Biochemist: The target is a dynein light chain from Trichuris, and the binder is an antibody Fv.

Target sequence: MPKEAFIKIVDMPENMRQRAVDLAKEALEKFEVEREMASYLKKGFEQTFGPTWHCIVGRQFSSYVTHENGSYIYFYLGKEAWLLFKSA

Starting design: VH: QVQLVQSGPEVKKPGASVKVSCKASGYSIDDYAISWVRQAPGQGLEWLGWIFDEVDDKNYAQKFQGRVTMTTDTSTSTASMELRSLRSDDTAVYYCARGGIYLKVSDAYEDGYEGRPWGQGTLVTVSS VL: DIQMTQSPVSLSASVGDRVTITCRASQSINDLLNWYQQKPGRAPKLLIYYASTLATGGPSRFSGRGSETEFSLTISSLQPEDFATYYCQQIQTDQYTFGQGTKLEIK

Folding the sequences together gives this model.
């Protein structure tokens, strides 16, 4: 089980980065299906910081999104790419 | 206990290529990116790029695009950086490092900044 | 590319002094700045990441602050082992860049 996430792109306060990475690790421990991992991270994040967050988990994807300031992170953990952001 | 051990010094002529290797021990090389940084004699640090082969991602500094190739080999726990078309101003110490900015998960063992390993450096001298 | 400018280029100080080294970015990099320490003949070590977070196990006399374009590294009480060159590095863009370095000499 990986102990560290590689942060590729971030616009997010440090405490939120930490919560995202910790939830992603929990998701990897609990689920094998990427959609369930994405749901887990989104719901856990919203429980702490309020709605509305979006999460994509996968090995190969491209994205182009608009996000609120301070509400975007893209990282690698557990050989998955994790995109988490807030938009309206 | 995490270590990166680099290949020995190299002397090359202009126009040649050099491949510097970096052997990892104490962790799985496919769990982390590897960065390469160089330092010319008496000069500062210059970033060359990183590779994270397990997620099929890499990024080279624009200055070296087209001249540098970074690879990893999980079976030998080795990262490699090849620099082609060498010039005298490529003379430098080349470092590998466990790269990128990582956030530890909260319940992970704390390695400290001693757990962000760099290799010992490889001197590459390019002279005619 | 984002240019990182360190100041001063070099300085001398006595054991026990409070020392501050600065780093300025040519455009905003939020808090995405690292500090490295490099002793002569040695590889660099990560000291501070995200502008202000001390790498685990690093000496508590080191602190970082700043955001956007202006950053500083402070040593609260200089020790003999702090003789080194210090580099800042921005990681905001996909083209990481280092400052030119600040050489700290102990009197």
């Amino acid at each position: 089980m990986p102990k560290e996430a590689f942060i590729k792109i971030v616009d997010m306060p440090e405490n939120m980065r930490q919560r995202a990475v910790d939830l992603a690790k929990e998701a990897l421990e609990k689920f094998e299906v990427e959609r369930e991992m994405a749901s887990y991270l989104k719901k856990g994040f919203e429980q702490t910081f309020g709605p509305t967050w979006h999460c994509i988990v996968g090995r190969q994807f491209s994205s182009y999104v608009t996000h609120e300031n301070g509400s975007y992170i893209y990282f690698y953990l557990g050989k998955e790419a994790w995109l988490l952001f807030k938009s309206a | 206990q995490v270590q990166l051990v680099q290949s020995g010094p190299e002397v090359k002529k202009p126009g040649a290529s050099v491949k510097v290797s970096c052997k990892a021990s104490g962790y799985s090389i496919d769990d982390y990116a590897i960065s390469w940084v160089r330092q010319a004699p008496g000069q500062g640090l210059e970033w060359l790029g990183w590779i994270f082969d397990e997620v099929d991602d890499k990024n080279y500094a624009q200055k070296f695009q087209g001249r540098v190739t970074m690879t990893t080999d999980t079976s030998t726990s080795t990262a490699s950086m090849e620099l082609r078309s060498l010039r005298s101003d490529d003379t430098a110490v080349y470092y590998c490092a466990r790269g990128g900015i990582y956030l530890k998960v909260s319940d992970a063992y704390e390695d400290g900044y001693e757990g962000r390993p760099w290799g010992q450096g490889t001197l590459v001298t390019v002279s005619s | 590319d984002i240019q990182m400018t360190q100041s001063p280029v070099s300085l001398s100080a006595s054991v026990g002094d409070r020392v501050t080294i600065t780093c300025r970015a040519s455009q905003s990099i939020n808090d995405l700045l690292n500090w490295y320490q490099q002793k002569p003949g040695r590889a660099p070590k990560l000291l501070i990441y995200y502008a202000s977070t001390l790498a685990t196990g690093g000496p508590s006399r080191f602190s970082g602050r700043g955001s956007e374009t202006e950053f500083s590294l402070t040593i609260s009480s200089l020790q003999p082992e702090d003789f080194a060159t210090y580099y800042c590095q921005q990681i905001q863009t996909d083209q990481y860049t280092f400052g030119q370095g600040t050489k700290l000499e102990i009197k």

Where does the antibody sit?

Structural biologist: Along the strand around E4 to V10, the helix from E14 to K25, and the patch around Y76 and K79. Target residues have no prefix; H: and L: mark the heavy and light chains, each numbered sequentially. All structures and binding effects here come from computation rather than measurement.

Biochemist: H:L103 in CDR-H3 pairs its backbone with A5 and rests against I7, R17 and V21. What does H:L103->V do?

Structural biologist: The modelled interaction is about the same, so leucine stays. Valine keeps A5, I7 and V21 and trades R17 for Q18, which may be an even exchange.

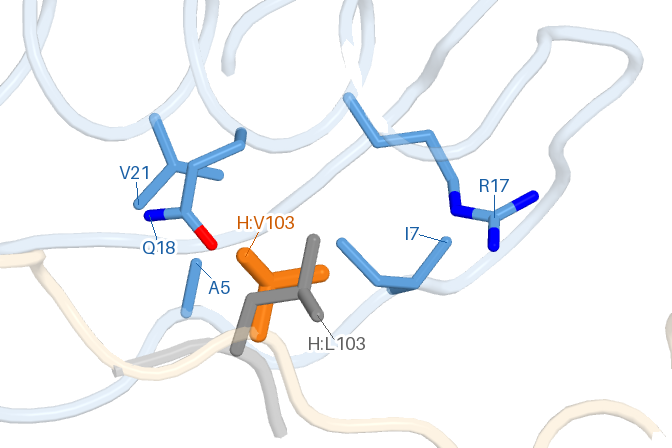
H:L103->V beside A5, I7, R17, Q18 and V21, with the old side chain gray, the new one orange and target residues blue. These views use one predicted model apiece and draw its polar contacts as dashes; the description keeps to bonds found in a majority of the models.

Biochemist: Its neighbor H:K104 touches E4 and hydrogen-bonds to Q18 through its backbone. What about H:K104->P?

Structural biologist: This mutant is predicted to bind more tightly and becomes the parent sequence. The Q18 bond survives, while the E4 contact goes, as does that of H:Y102 with F6. Contacts don't explain the gain; proline may stiffen the loop in its bound shape.

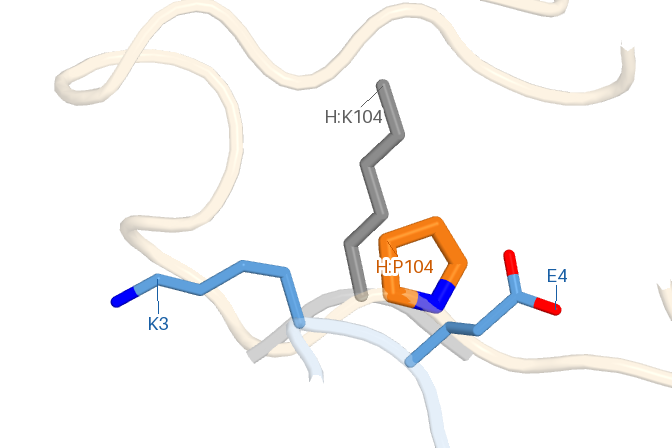
H:K104->P with K3 and E4.

Biochemist: H:I101, in the same loop, lies against I7 and pairs with its backbone. And H:I101->N?

Structural biologist: The modelled interaction gets stronger, and the mutation is carried forward. Asparagine keeps both contacts and adds a side-chain hydrogen bond to the I7 backbone. H:Y102 also meets A5 and F6, and H:S106 bonds to Q18. A small amide probably suits the polar edge of a strand.

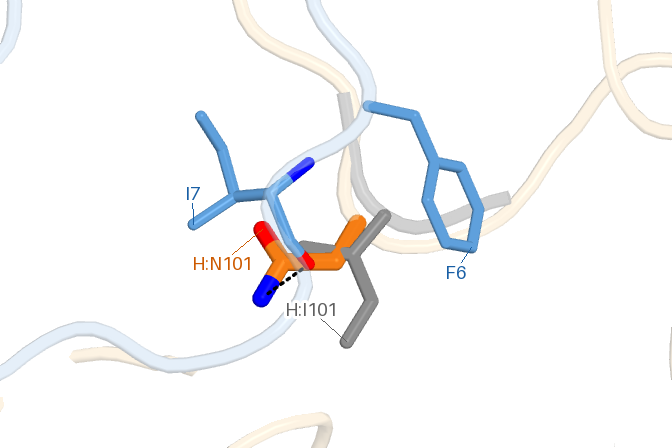
H:I101->N with F6 and I7.

Biochemist: H:L103 now touches Q18 as well as I7, R17 and V21. How does H:L103->M compare?

Structural biologist: Predicted binding is essentially unchanged, and leucine remains. Methionine preserves those contacts and the A5 pairing, while L:Y50 picks up E14. A flexible hydrophobic chain seems to fill the space equally well.

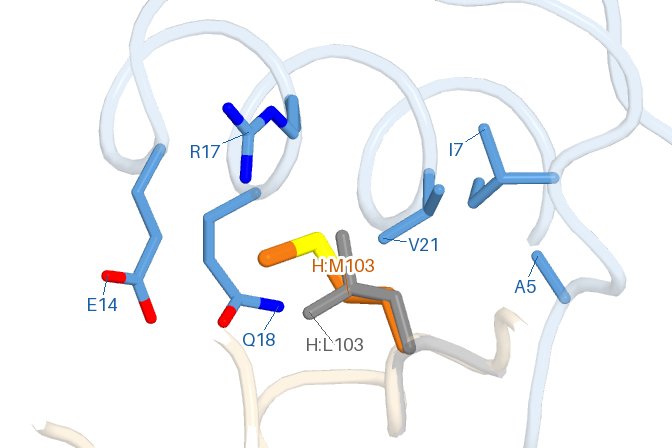
H:L103->M with A5, I7, E14, R17, Q18 and V21.

Biochemist: H:R98, at the base of CDR-H3, only grazes E4. What happens with H:R98->Y?

Structural biologist: It is expected to bind about as well, so the parent sequence stands. Tyrosine has no lasting target contact. The light chain gains contacts with V10, D11 and R17, while the heavy chain loses some with P2, K3 and R59, perhaps balancing out.

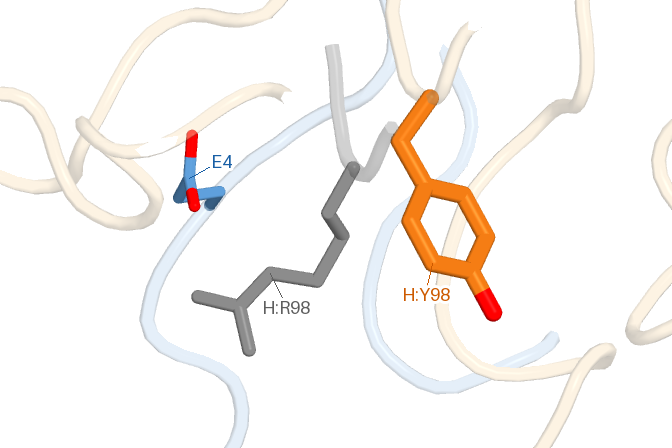
H:R98->Y with E4.

Biochemist: L:N30 in CDR-L1 has no consistent contact with the target. What comes of L:N30->Y?

Structural biologist: The mutant is expected to be a stronger binder and is the new parent sequence. Tyrosine hydrogen-bonds to D11 and lies across D11, M12 and P13, so its reach probably brings unused surface into play. Elsewhere, L:L32 meets R17, L:Q92 bonds to the V10 backbone, and H:Y32 swaps P2 and K3 for a hydrogen bond to E4.

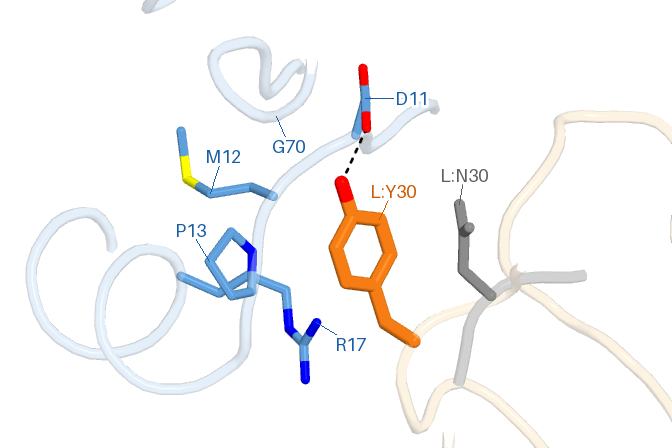
L:N30->Y with D11, M12, P13, R17 and G70.

Biochemist: H:L103 still sits against I7, R17, Q18 and V21. What does H:L103->V do in this background?

Structural biologist: Here the modelled interaction gets weaker, and leucine is retained. Valine holds A5, I7 and V21 but reaches neither R17 nor Q18. Earlier it gained Q18 in compensation, which may be why the same mutation was neutral then.

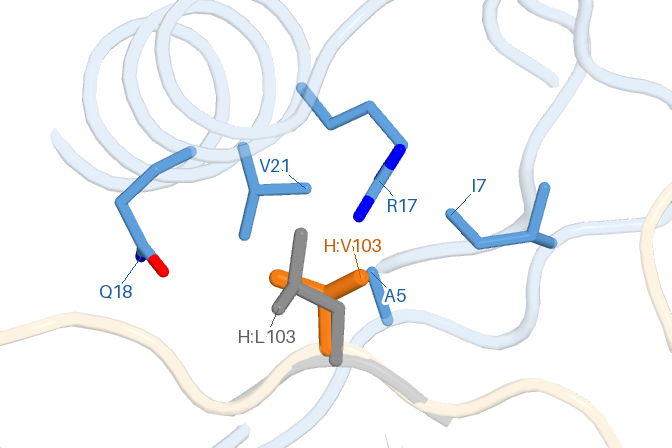
H:L103->V with A5, I7, R17, Q18 and V21.

Biochemist: H:Y113 in CDR-H3 just brushes E4. How about H:Y113->V?

Structural biologist: There is no real change in predicted binding, and it isn't adopted. Valine makes no stable target contact, suggesting that the ring contributes little. H:Y102 gains A5 and H:Y32 loses its E4 hydrogen bond, without evident net effect.

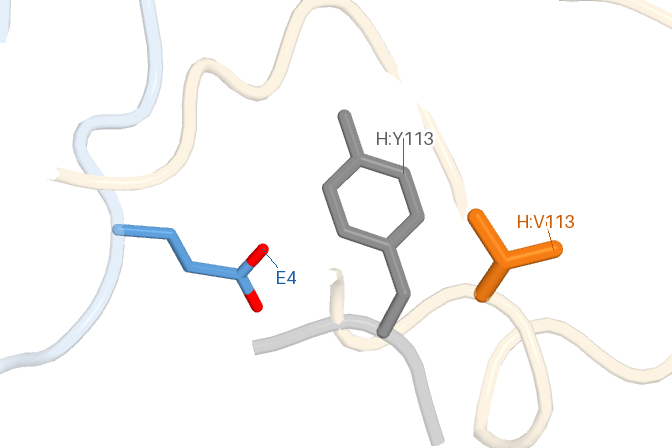
H:Y113->V with E4.

Biochemist: L:Y30 bonds to D11 and covers M12 and P13. What if we take L:Y30->L?

Structural biologist: That mutant is predicted to bind more weakly, so tyrosine stays. Leucine only skims V10 and D11, and L:L32 lets go of R17. Like the original asparagine, it apparently cannot supply the ring's broad surface and far-reaching hydroxyl.

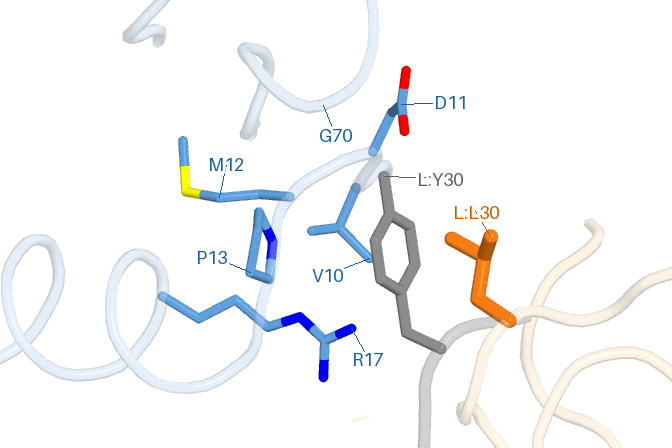
L:Y30->L with V10, D11, M12, P13, R17 and G70.

Biochemist: H:F52 in CDR-H2 leans on F6 and Y76. And H:F52->H?

Structural biologist: The modelled interaction holds roughly level, leaving the parent sequence in place. Histidine keeps F6 but loses Y76. A smaller ring may suffice because H:V55 and H:D57 also cover Y76.

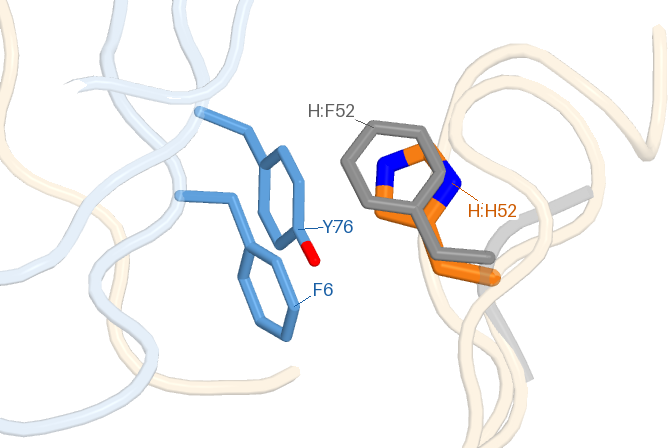
H:F52->H with F6 and Y76.

Biochemist: H:Y109 in CDR-H3 makes no persistent target contact. What does H:Y109->N give?

Structural biologist: A mutant expected to bind much like the parent sequence, which is kept. Asparagine has only a glancing contact with K3, so the position seems peripheral.

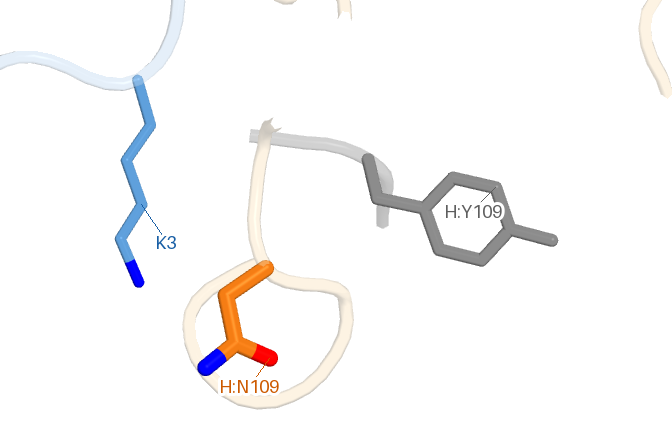
H:Y109->N with K3, the old binder laid onto the new pose.

Biochemist: Back to H:L103, between I7 and helix residues R17, Q18 and V21. What about H:L103->Y?

Structural biologist: It is expected to be a weaker binder and is set aside. Yet tyrosine keeps leucine's contacts, reaches E14, and hydrogen-bonds to both E14 and Q18. The contacts don't account for the loss; possibly the rigid, polar-tipped ring is strained where leucine and methionine fit comfortably.

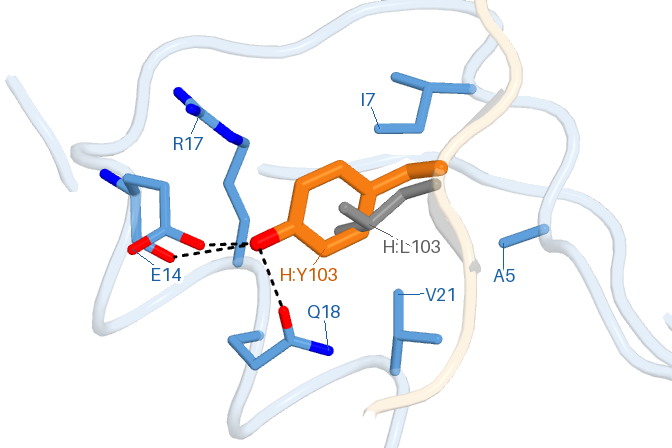
H:L103->Y with A5, I7, E14, R17, Q18 and V21.

Biochemist: H:D57 in CDR-H2 forms a salt bridge with K8, and both touches and hydrogen-bonds to Y76. How does H:D57->E fare?

Structural biologist: Predicted binding hardly moves, and aspartate stays. Glutamate still touches Y76 but loses both polar links, while L:Q92 gains packing against V10. Those links may be worth little net, since water competes for such groups.

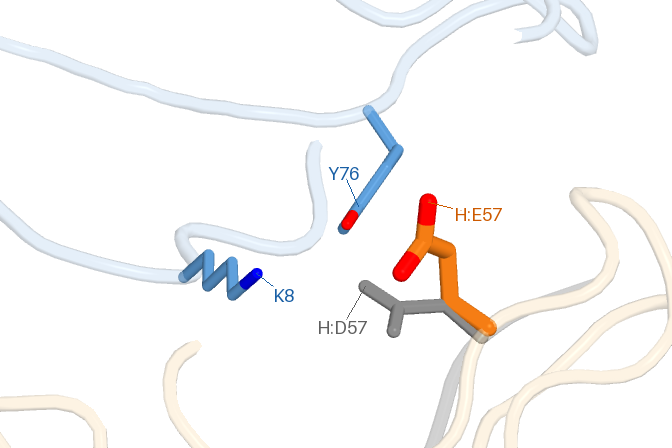
H:D57->E with K8 and Y76.

Biochemist: H:S106 in CDR-H3 hydrogen-bonds to D22 through both backbone and side chain. What follows from H:S106->F?

Structural biologist: The modelled interaction gets far weaker, so serine remains. Phenylalanine lies against D22 and K25 with both bonds gone, and H:A108 loses K3. A bulky nonpolar ring probably disturbs the loop and deprives the carboxylate of its partners.

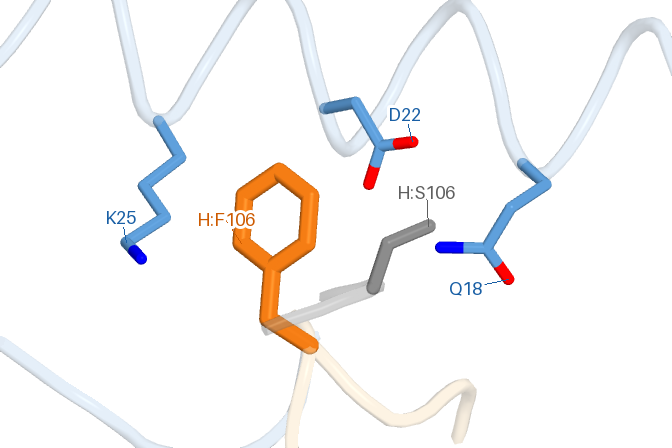
H:S106->F with Q18, D22 and K25.

Biochemist: H:Y32 in CDR-H1 rests against E4 and hydrogen-bonds to it. And H:Y32->A?

Structural biologist: Weaker binding is predicted, and tyrosine is retained. Alanine no longer engages the target. Since the hydrogen bond also vanishes in neutral mutants, the ring's packing is probably the greater loss.

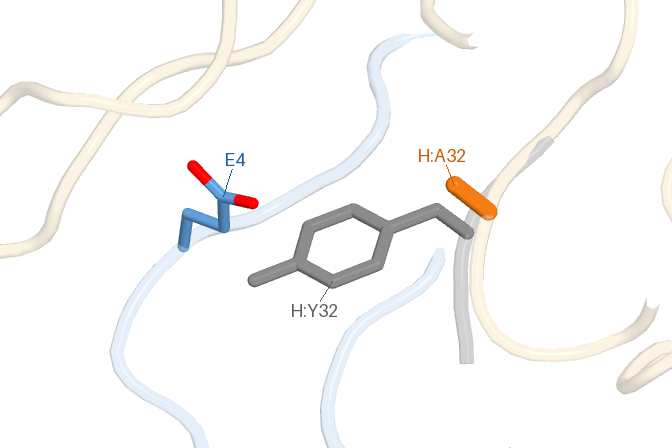
H:Y32->A with E4.

Biochemist: H:N101 touches I7 and pairs with its backbone. What does H:N101->F do?

Structural biologist: The mutant is expected to be a weaker binder, so asparagine stays. Phenylalanine keeps those contacts and adds V10, which doesn't explain the drop. Together with isoleucine, it suggests a preference for something small and polar, although asparagine's side-chain bond to I7 is no longer seen in the parent sequence.

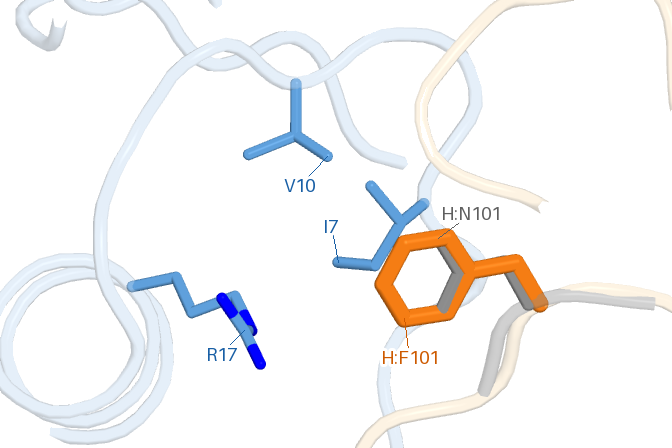
H:N101->F with I7, V10 and R17.

Biochemist: Returning to H:S106 and its backbone and hydroxyl bonds to D22, what about H:S106->E?

Structural biologist: It is predicted to bind more weakly, though the drop is smaller than with phenylalanine, and serine is kept. The backbone bond survives, but the side-chain bond is lost. Glutamate cannot donate as serine does, and its charge likely repels D22.

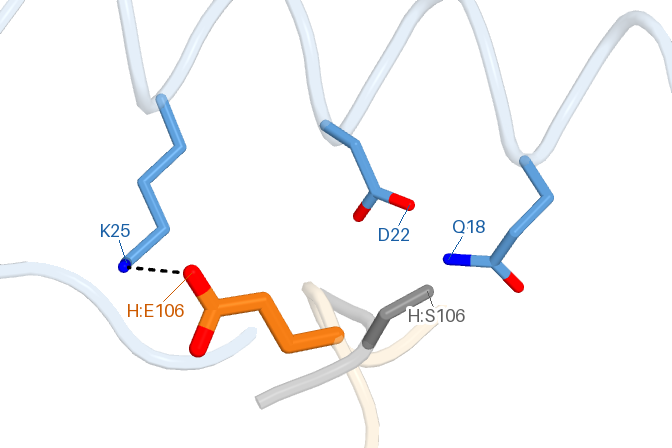
H:S106->E with Q18, D22 and K25.

Biochemist: Which design comes out best overall?

Structural biologist: The one combining H:K104->P, H:I101->N and L:N30->Y. It is predicted to bind far more tightly than the starting design, with a confidently modelled interface.

Final design: VH: QVQLVQSGPEVKKPGASVKVSCKASGYSIDDYAISWVRQAPGQGLEWLGWIFDEVDDKNYAQKFQGRVTMTTDTSTSTASMELRSLRSDDTAVYYCARGGNYLPVSDAYEDGYEGRPWGQGTLVTVSS VL: DIQMTQSPVSLSASVGDRVTITCRASQSIYDLLNWYQQKPGRAPKLLIYYASTLATGGPSRFSGRGSETEFSLTISSLQPEDFATYYCQQIQTDQYTFGQGTKLEIK

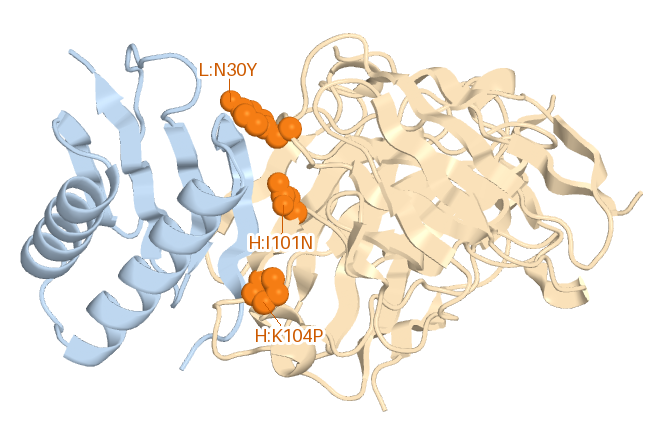
The whole final complex, with the target pale blue, the binder pale orange and side chains that differ from the start as orange spheres.

Biochemist: So what does this target want from a binder?

Structural biologist: The predictions favor a CDR-H3 that runs along the target strand, with H:N101, H:L103 and H:V105 pairing with the backbones of I7, A5 and K3. They prefer a small polar residue at H:101, leucine or methionine at H:103, proline at H:104, and serine at H:106 facing D22. On the flanks, they favor tyrosine at H:32 against E4 and at L:30 across D11 to P13. H:98, H:109, H:113, H:52 and H:57 tolerate the substitutions tried.

They disfavor aromatic rings at H:101, H:103 and H:106, an acid beside D22, valine at H:103 once the other mutations are present, and shrinking either flanking tyrosine. Extra contacts alone do not ensure tighter predicted binding.